Substitutions in a nanobody directed at an HPr domain-containing protein

The target is an HPr domain-containing protein from Coriobacteriia.

Target sequence, possibly one domain of the protein: MVELPCEITDPLGLHVQLAVLLASEAARWRSRVTLEHAGRTVDAKQTLELMMLGVRTGQHVVVRVEGADEATASVAIEKLLKTF

Starting nanobody, numbered sequentially rather than by an antibody scheme: QVQLVESGGGLVQAGGSLRLSCAASGSTFIIDIMGWYRQAPGKQRELVAAINNNGRTAYADSVKGRFTISRGNAKNTVYLQMNSLSVEDTAVYYCAALNRARARSLSPEDLFQYWGQGTQVTVSS

A model of the two together, with the target as the first chain:
């Protein structure tokens, strides 16, 4: 399992466009991808669940990647997260 | 050119129900995500419910169990059934829509690609 802590720096937080991008990237991989914020964990492959977390700018999340392709998937997902 | 038209707002007593409707017109494409936002006076706009073209739904915690989003029979039509309303649900409710293929081209200030003009919901005690 790979853990990717991330601070959301986009002025609008983890808004719908970012949720679409993350869910689309996560869906490319066989690994389970989850996002945790404030004790709540959702499936990061589900755009609507990401949207509803209400993560605001400056808040922190932890993305977790676990599966046979976790090493490769986590590199790709981390690269995307650095743009958030 | 896509236009979102909301209807169903109004005045209701606390504990009552309202059903909001939203239809997209002028679109030649299937809209991937449709949803409802609300904004109370002096507060930030918040997403309350959303549905995708596969029928998956999601809700804000503040409305779970009371609000239900559903698709209509007509393409690109959604409803928001609002039950057990309280004064804290008073807001302007906006229908919103997004096509996933255009998500990367939107500016950070644009949460959704298309927005309705809003419909007022007022809950009196």
């Amino acid at each position: 399992m790979v853990e990717l802590p991330c601070e959301i720096t986009d002025p609008l937080g983890l808004h719908v466009q970012l949720a679409v991008l993350l869910a689309s990237e996560a869906a490319r991989w066989r690994s389970r991808v989850t996002l945790e914020h404030a004790g709540r964990t959702v499936d990061a492959k589900q755009t609507l669940e990401l949207m509803m977390l209400g993560v605001r700018t400056g808040q922190h999340v932890v993305v977790r990647v676990e599966g046979a392709d976790e090493a490769t998937a986590s590199v790709a997902i981390e690269k995307l997260l650095k743009t958030f | 050119q896509v236009q979102l038209v909301e209807s169903g707002g109004g005045l209701v007593q606390a504990g009552g129900s309202l059903r909001l409707s939203c239809a997209a017109s002028g679109s030649t494409f299937i809209i991937d995500i449709m949803g409802w936002y609300r904004q109370a006076p002096g507060k930030q706009r918040e997403l309350v419910a959303a549905i995708n073209n596969n029928g998956r739904t999601a809700y804000a915690d503040s409305v779970k169990g009371r609000f239900t989003i559903s698709r209509g029979n007509a393409k690109n039509t959604v409803y928001l059934q609002m039950n057990s309303l309280s004064v804290e649900d008073t807001a302007v409710y906006y229908c919103a829509a997004l096509n996933r293929a255009r998500a990367r081209s939107l500016s950070p200030e644009d949460l959704f690609q298309y927005w309705g003009q809003g419909t007022q919901v007022t809950v009196s005690s």

All structures and changes in binding described here come from computational assessment of predicted complexes, and none is measured.

(1) The first mutant combines R56→Y and A58→L in the nanobody's CDR2 with L111→P in CDR3. In the starting design, which serves as parent, R56 hydrogen-bonds to and lies against target Q46, A58 rests on target L48 and M52, and L111 contacts target H15 and makes a backbone hydrogen bond with target Q17. The mutant is inferior by the score and is discarded. It cannot be placed reliably on the target, so any of the three sites could be responsible.

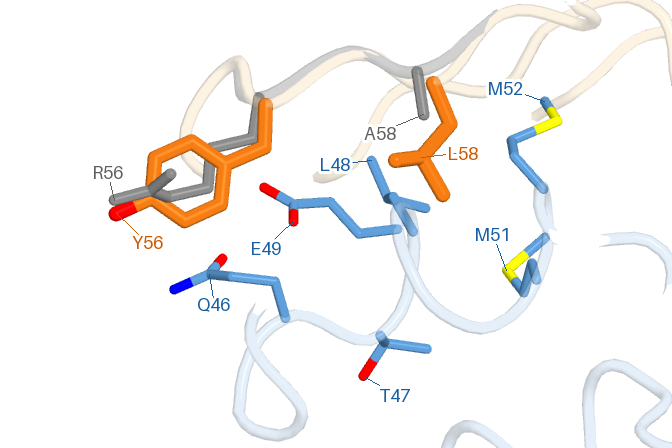
R56→Y and A58→L are laid onto the parent's pose near target Q46, L48 and M52, with old side chains gray, new ones orange and target residues blue. Dashes in these pictures mark polar contacts in a single prediction; only those that persist from model to model count as bonds in the text.

(2) R56→Y is next paired with R104→Y, replacing the CDR2 arginine that bonds to target Q46 and a CDR3 arginine that leans on target L21. Predicted affinity is lower, and no dependable binding geometry emerges. Both substitutions exchange a flexible cation for an aromatic ring, which at position 56 may be a poorer partner for the glutamine amide.

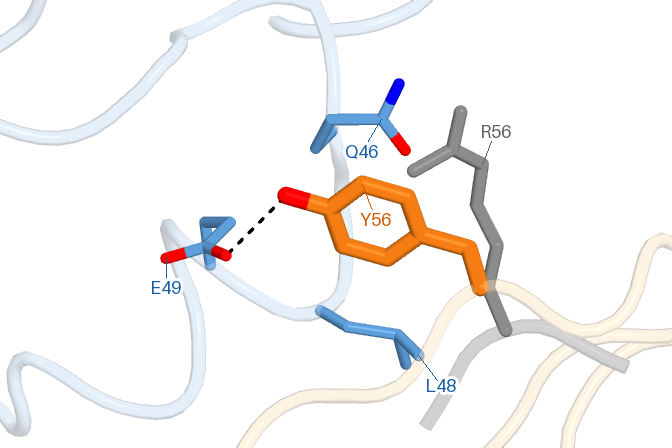
R56→Y is shown beside target Q46, L48 and E49.

(3) A103→S and L111→P both fall in CDR3, where A103 contacts target V20 and L111 meets target H15 and Q17. The pair is predicted to be harmful, with the docking left uncertain. Proline restricts the backbone and lacks an amide hydrogen, so it could disturb the main-chain bond to target Q17, although the serine may also contribute.

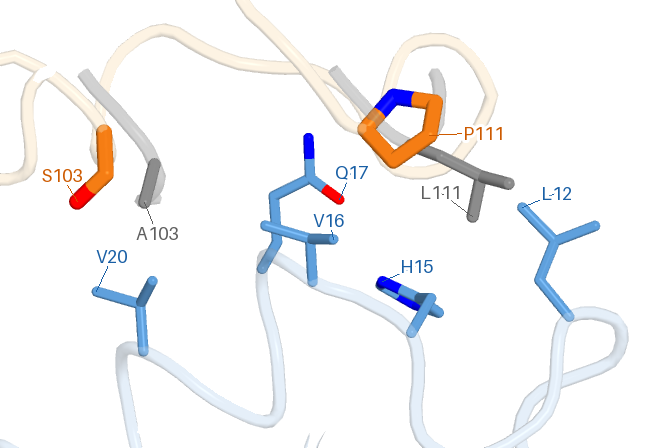
L111→P and A103→S appear with target H15, V16, Q17 and V20.

(4) This mutant carries A50→D, Y59→W and L111→I. In CDR2, A50 grazes target L48, M51 and M52, and Y59 just reaches target M52, while L111 adjoins target H15 and Q17. The result is a far poorer predicted binder with no well-defined complex. A carboxylate beside three nonpolar side chains is a plausible cause, since burying an unpaired charge is costly, but its effect is not isolated.

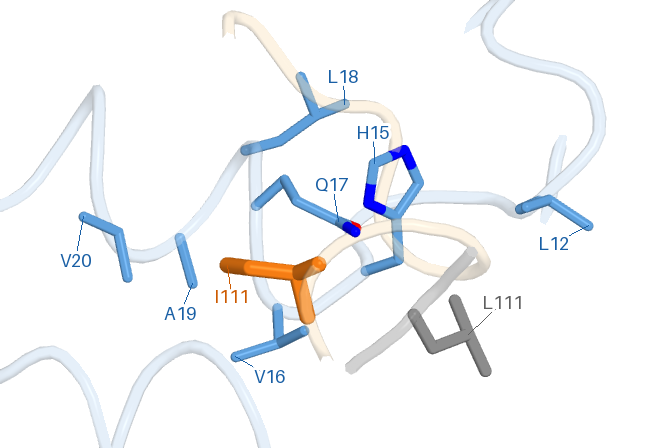
L111→I is superimposed on the parent's pose near target H15, V16 and Q17.

(5) N52→E and N53→S alter neighbours in CDR2, of which N52 lies against target L48 and N53 has no consistent partner. Together they are predicted to be harmless but bring no gain, and the parent is retained. E52 keeps the contact with target L48, binder A50 now also settles against that leucine, and S53 remains unengaged. Glutamate can presumably offer its methylene groups to the leucine while keeping its charge in solvent.

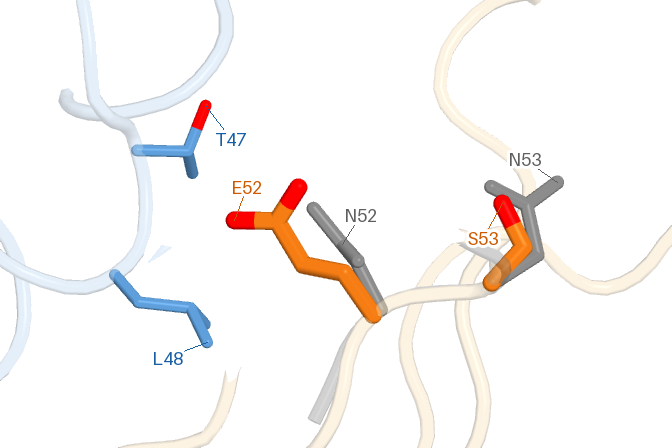
N52→E and N53→S are drawn with target T47 and L48.

(6) A58→L enlarges the residue facing target L48 and M52, and A101→L enlarges a CDR3 residue with no regular target contact. By the score this mutant is inferior, and its position on the target is unresolved. Leucine suits a hydrophobic patch chemically, so if position 58 is the cause, the difficulty is probably lack of room.

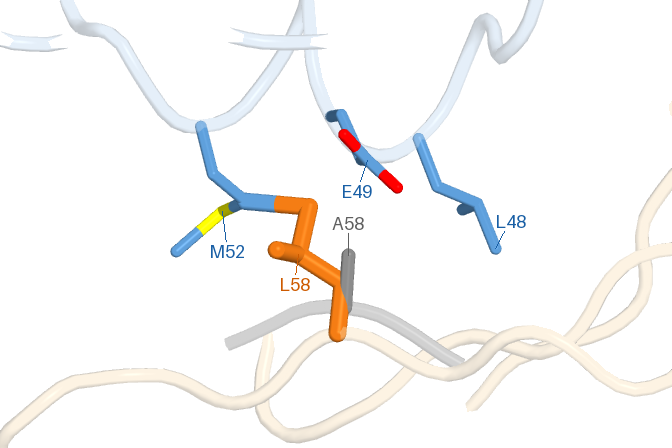
A58→L is seen next to target L48, E49 and M52.

(7) A58→S adds a hydroxyl opposite target L48 and M52, while R104→K shortens the basic side chain on target L21. The mutant is a poorer predicted binder, and its contacts cannot be assigned with confidence. A hydroxyl may be poorly accommodated between nonpolar side chains, though the lysine's share is unknown.

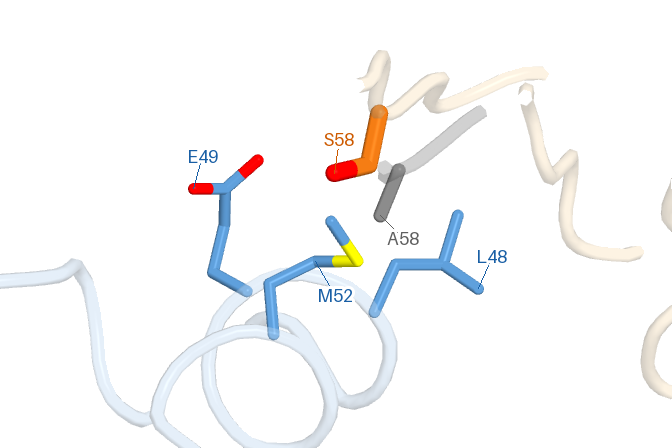
Target L48, E49 and M52 are shown around A58→S.

(8) R56→Y and A58→L now accompany R100→I in CDR3. The original residues touch target Q46, the target L48 and M52 pair, and target V20, respectively. Predicted affinity is lower than the parent's, and the model settles on no clear arrangement. The two CDR2 substitutions are shared with mutant 1, which makes them the likelier cause.

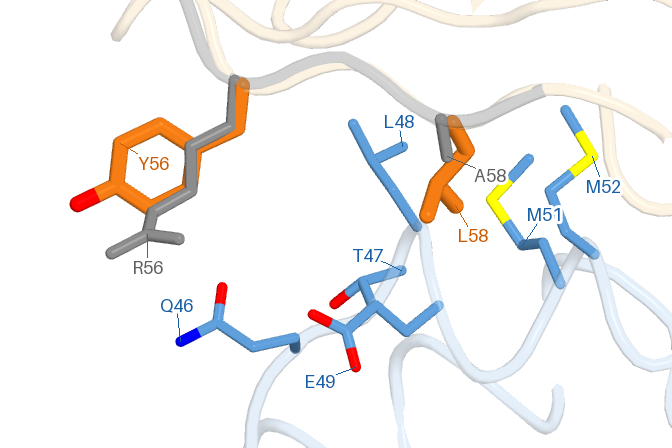
R56→Y and A58→L are overlaid on the parent's pose beside target Q46, L48, E49 and M52.

(9) R56→K, R100→I and S105→G are made together. In the parent, R56 bonds to target Q46, R100 rests on target V20, and S105 in CDR3 makes no lasting contact. The mutant is superior by the score and becomes the parent.

The nanobody shifts, with K56 lying against target Q46 without the former hydrogen bond and G105 brushing target L12. I100 contacts target V20, and both I100 and A103 gain backbone hydrogen bonds with target Q17. Binder I33 and P108 gain packing against target M51 and G54, respectively, whereas binder L47, A103 and R104 lose theirs against target M51, V20 and L21. Isoleucine plausibly matches the valine better than a charged arginine does, and glycine may let the loop rearrange, but the credit belongs to the set.

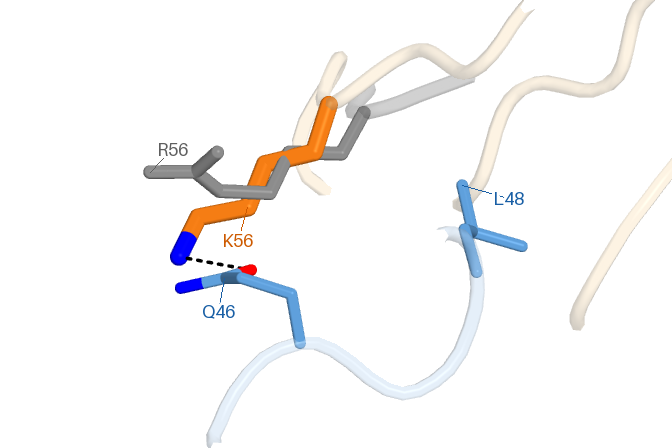
R56→K is shown with target Q46 and L48.

(10) I100→F and A103→T change the two residues whose backbones have just engaged target Q17, with I100 also touching target V20. The combination is predicted to be very harmful. No trustworthy pose results, but a bulky ring or an added β-branch might keep the loop from approaching the target helix closely.

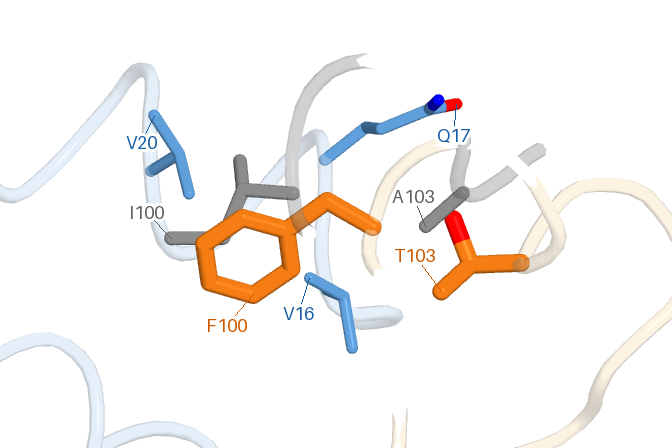
I100→F and A103→T appear beside target V16, Q17 and V20.

(11) A58→W and L98→F place aromatic rings where A58 meets target L48 and M52 and where L98, in CDR3, meets target V16. Predicted affinity is much lower, and the binding mode is indeterminate. Crowding by tryptophan would agree with the earlier leucine mutants at position 58, although phenylalanine could also fit badly.

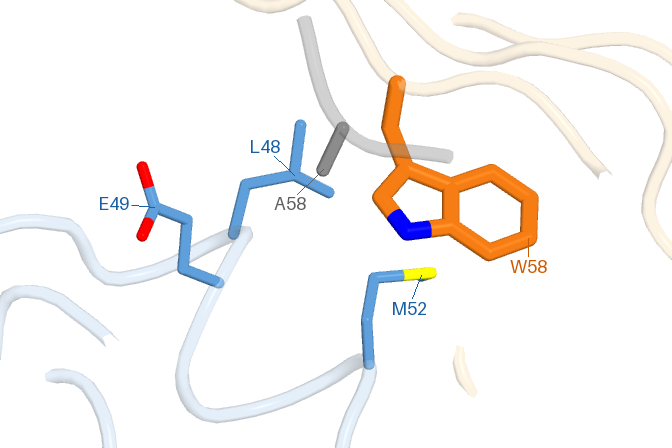
A58→W is drawn near target L48, E49 and M52.

(12) E109→D, L111→Y and F112→R alter the end of CDR3. In the parent, E109 forms a salt bridge with the target's R56, and L111 and F112 both press on target M51. This mutant is a poorer predicted binder.

In a shifted pose, D109 has no stable partner, Y111 lies on target Q17 and L21, and R112 only skims target Q17. Binder L47 regains target M51, but binder P108 leaves target G54, and the backbone bonds from I100 and A103 disappear. The lost salt bridge, hydrogen bonds and CDR3 cover of the methionine probably outweigh the gains.

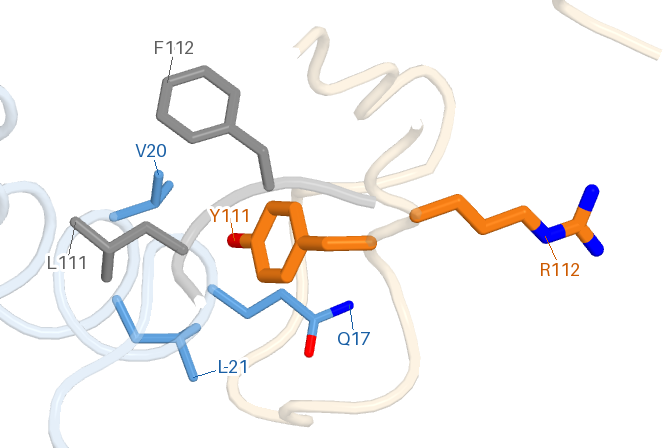
L111→Y and F112→R are shown near target Q17, V20 and L21, with the parent laid onto the new pose.

(13) I51→N and A58→S make CDR2 more polar at a residue marginally touching target L48 and at the alanine against target L48 and M52. By the score the mutant is far inferior, and it has no reliable placement. Serine may again be mismatched to the patch. Position 51 usually points into a nanobody's core, so asparagine might also unsettle the loop.

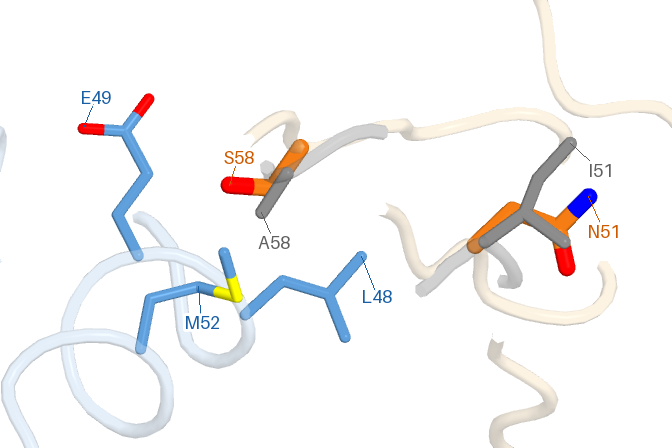
A58→S and I51→N are seen with target L48, E49 and M52.

(14) The substitutions here are T57→V, A103→Q and S107→F. T57 lightly touches target L48, A103 has its backbone bond to target Q17, and S107 grazes target L12 and H15. Predicted affinity is essentially unchanged, so the parent stays.

The pose moves, leaving V57 in slight contact with target L48, Q103 unengaged and F107 at the edge of target L21. Binder I100 loses its contacts with target Q17 and V20, and P108 leaves target G54. New packing of binder L47, L106 and L111 against target M51, L21 and Q17, respectively, may compensate.

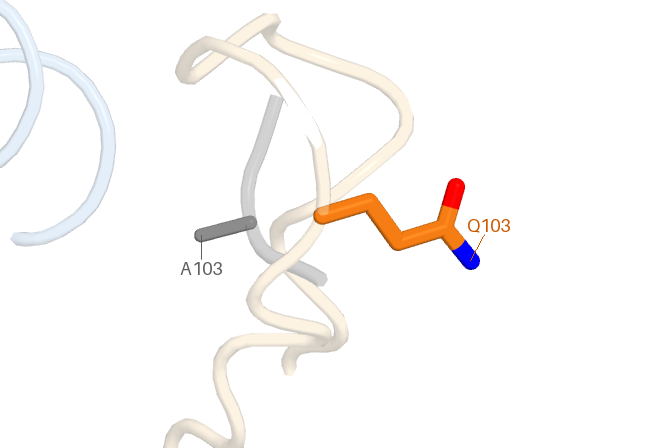
A103→Q is shown with the parent superimposed on the new pose and no target residue near enough to draw.

(15) A101→P and R104→S change two peripheral CDR3 residues, A101 having no persistent contact and R104 only brushing target Q17. The mutant is a far better predicted binder, and both substitutions pass into the new parent.

Neither new residue holds a steady contact, but the nanobody repositions. Binder L47, L98 and P108 gain packing against target M51, Q17 and L21, respectively, while I33 releases target L48 and the backbone bonds of I100 and A103 to target Q17 are lost. Direct contacts at the substituted sites do not explain the gain. Proline may constrain the loop favourably, or removing the long arginine may let it settle differently.

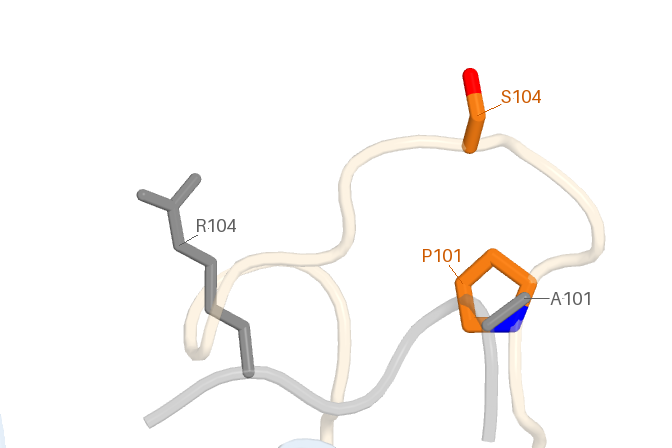
R104→S and A101→P are shown with the parent laid onto the new pose, too far from the target for its residues to be drawn.

(16) K56→V is combined with Y59→F. In the current parent, K56 hydrogen-bonds to target Q46, lies along target L48 and forms a salt bridge with target E49, whereas Y59 scarcely reaches target M52. The pair is predicted to be strongly harmful, and no convincing complex is obtained. Valine can make neither of lysine's polar interactions, which seems a likelier cause than the missing tyrosine hydroxyl.

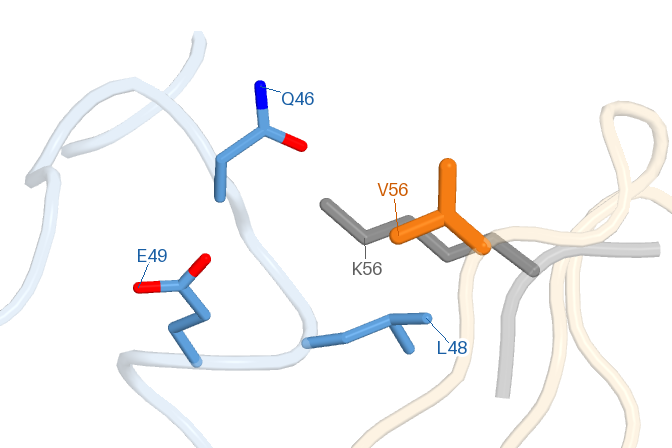
K56→V appears with target Q46, L48 and E49.

(17) K56→M and A58→M replace the lysine engaging target Q46, L48 and E49 and the alanine facing target L48 and M52. Predicted affinity is far lower, with the orientation on the target uncertain. Methionine approximates lysine's shape without its charge, and at position 58 it may be too large.

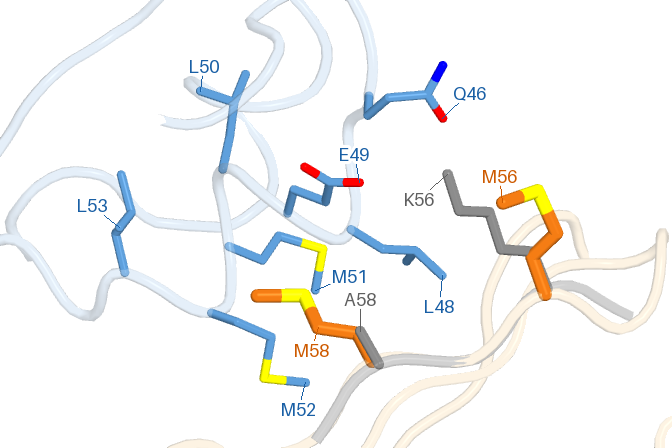
A58→M and K56→M are placed on the parent's pose near target Q46, L48, E49 and M52.

(18) This mutant carries I33→L, K56→Q and L98→D. I33 in CDR1 contacts target M51, K56 engages target Q46, L48 and E49, and L98 rests on target V16 and Q17. It is markedly inferior by the score, and its contacts remain undetermined. Glutamine cannot preserve the salt bridge and aspartate would bring a charge against a valine, so either may be responsible, as may the altered branching at position 33.

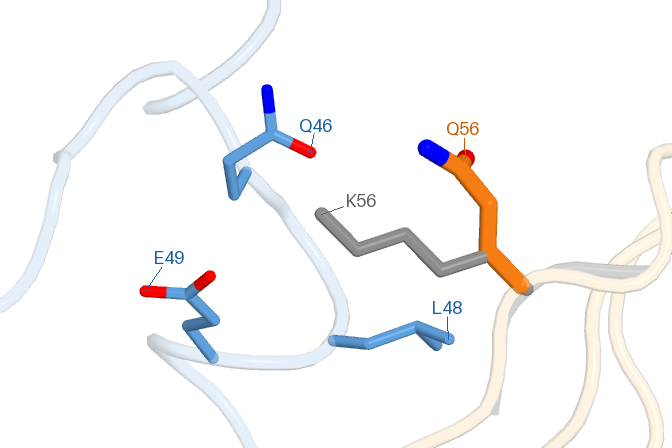
K56→Q is drawn beside target Q46, L48 and E49.

The best design overall is mutant 15, which carries R56→K, R100→I, A101→P, R104→S and S105→G. Its predicted affinity is far higher than that of the starting design, and its interface is modelled with moderate confidence.

Final sequence: QVQLVESGGGLVQAGGSLRLSCAASGSTFIIDIMGWYRQAPGKQRELVAAINNNGKTAYADSVKGRFTISRGNAKNTVYLQMNSLSVEDTAVYYCAALNIPRASGLSPEDLFQYWGQGTQVTVSS

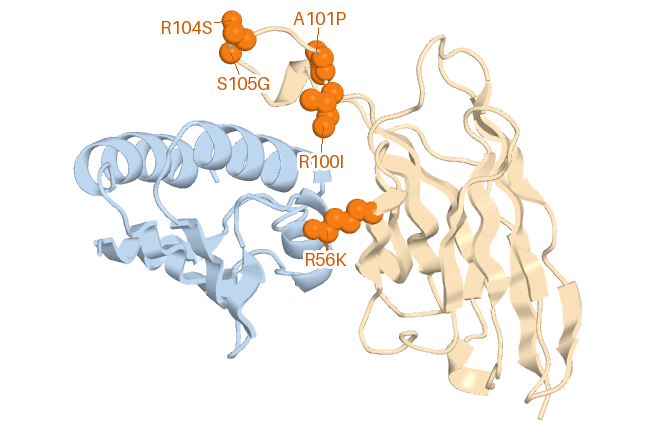
The whole final complex is shown with the target pale blue, the binder pale orange and side chains that differ from the start as orange spheres.

The predictions favour a binder that covers two largely nonpolar helical patches on this target with modestly sized side chains. Binder I33, L47, N52 and A58 cover target L48, M51 and M52, while the aliphatic CDR3 residues L98, I100, P108 and L111 cover target V16, Q17, V20 and L21. Polar pairs complete the interface, with binder K56 meeting target Q46 and E49, binder D61 meeting target R40, and binder Q44 meeting target R56.

The preferred pattern is a long cation at binder position 56, alanine at 58, leucine at 98 and 111, and isoleucine at 100. P101, S104 and G105 accompany the predicted gains, perhaps by shaping CDR3, and positions 52 and 53 tolerate the polar exchanges tried. The predictions argue against neutral residues at 56, larger or polar residues at 58, aromatic rings at 98 or 100, and charges facing the nonpolar patches from 50, 98 or 112. Because every mutant carries several substitutions, each of these preferences remains an inference from combinations.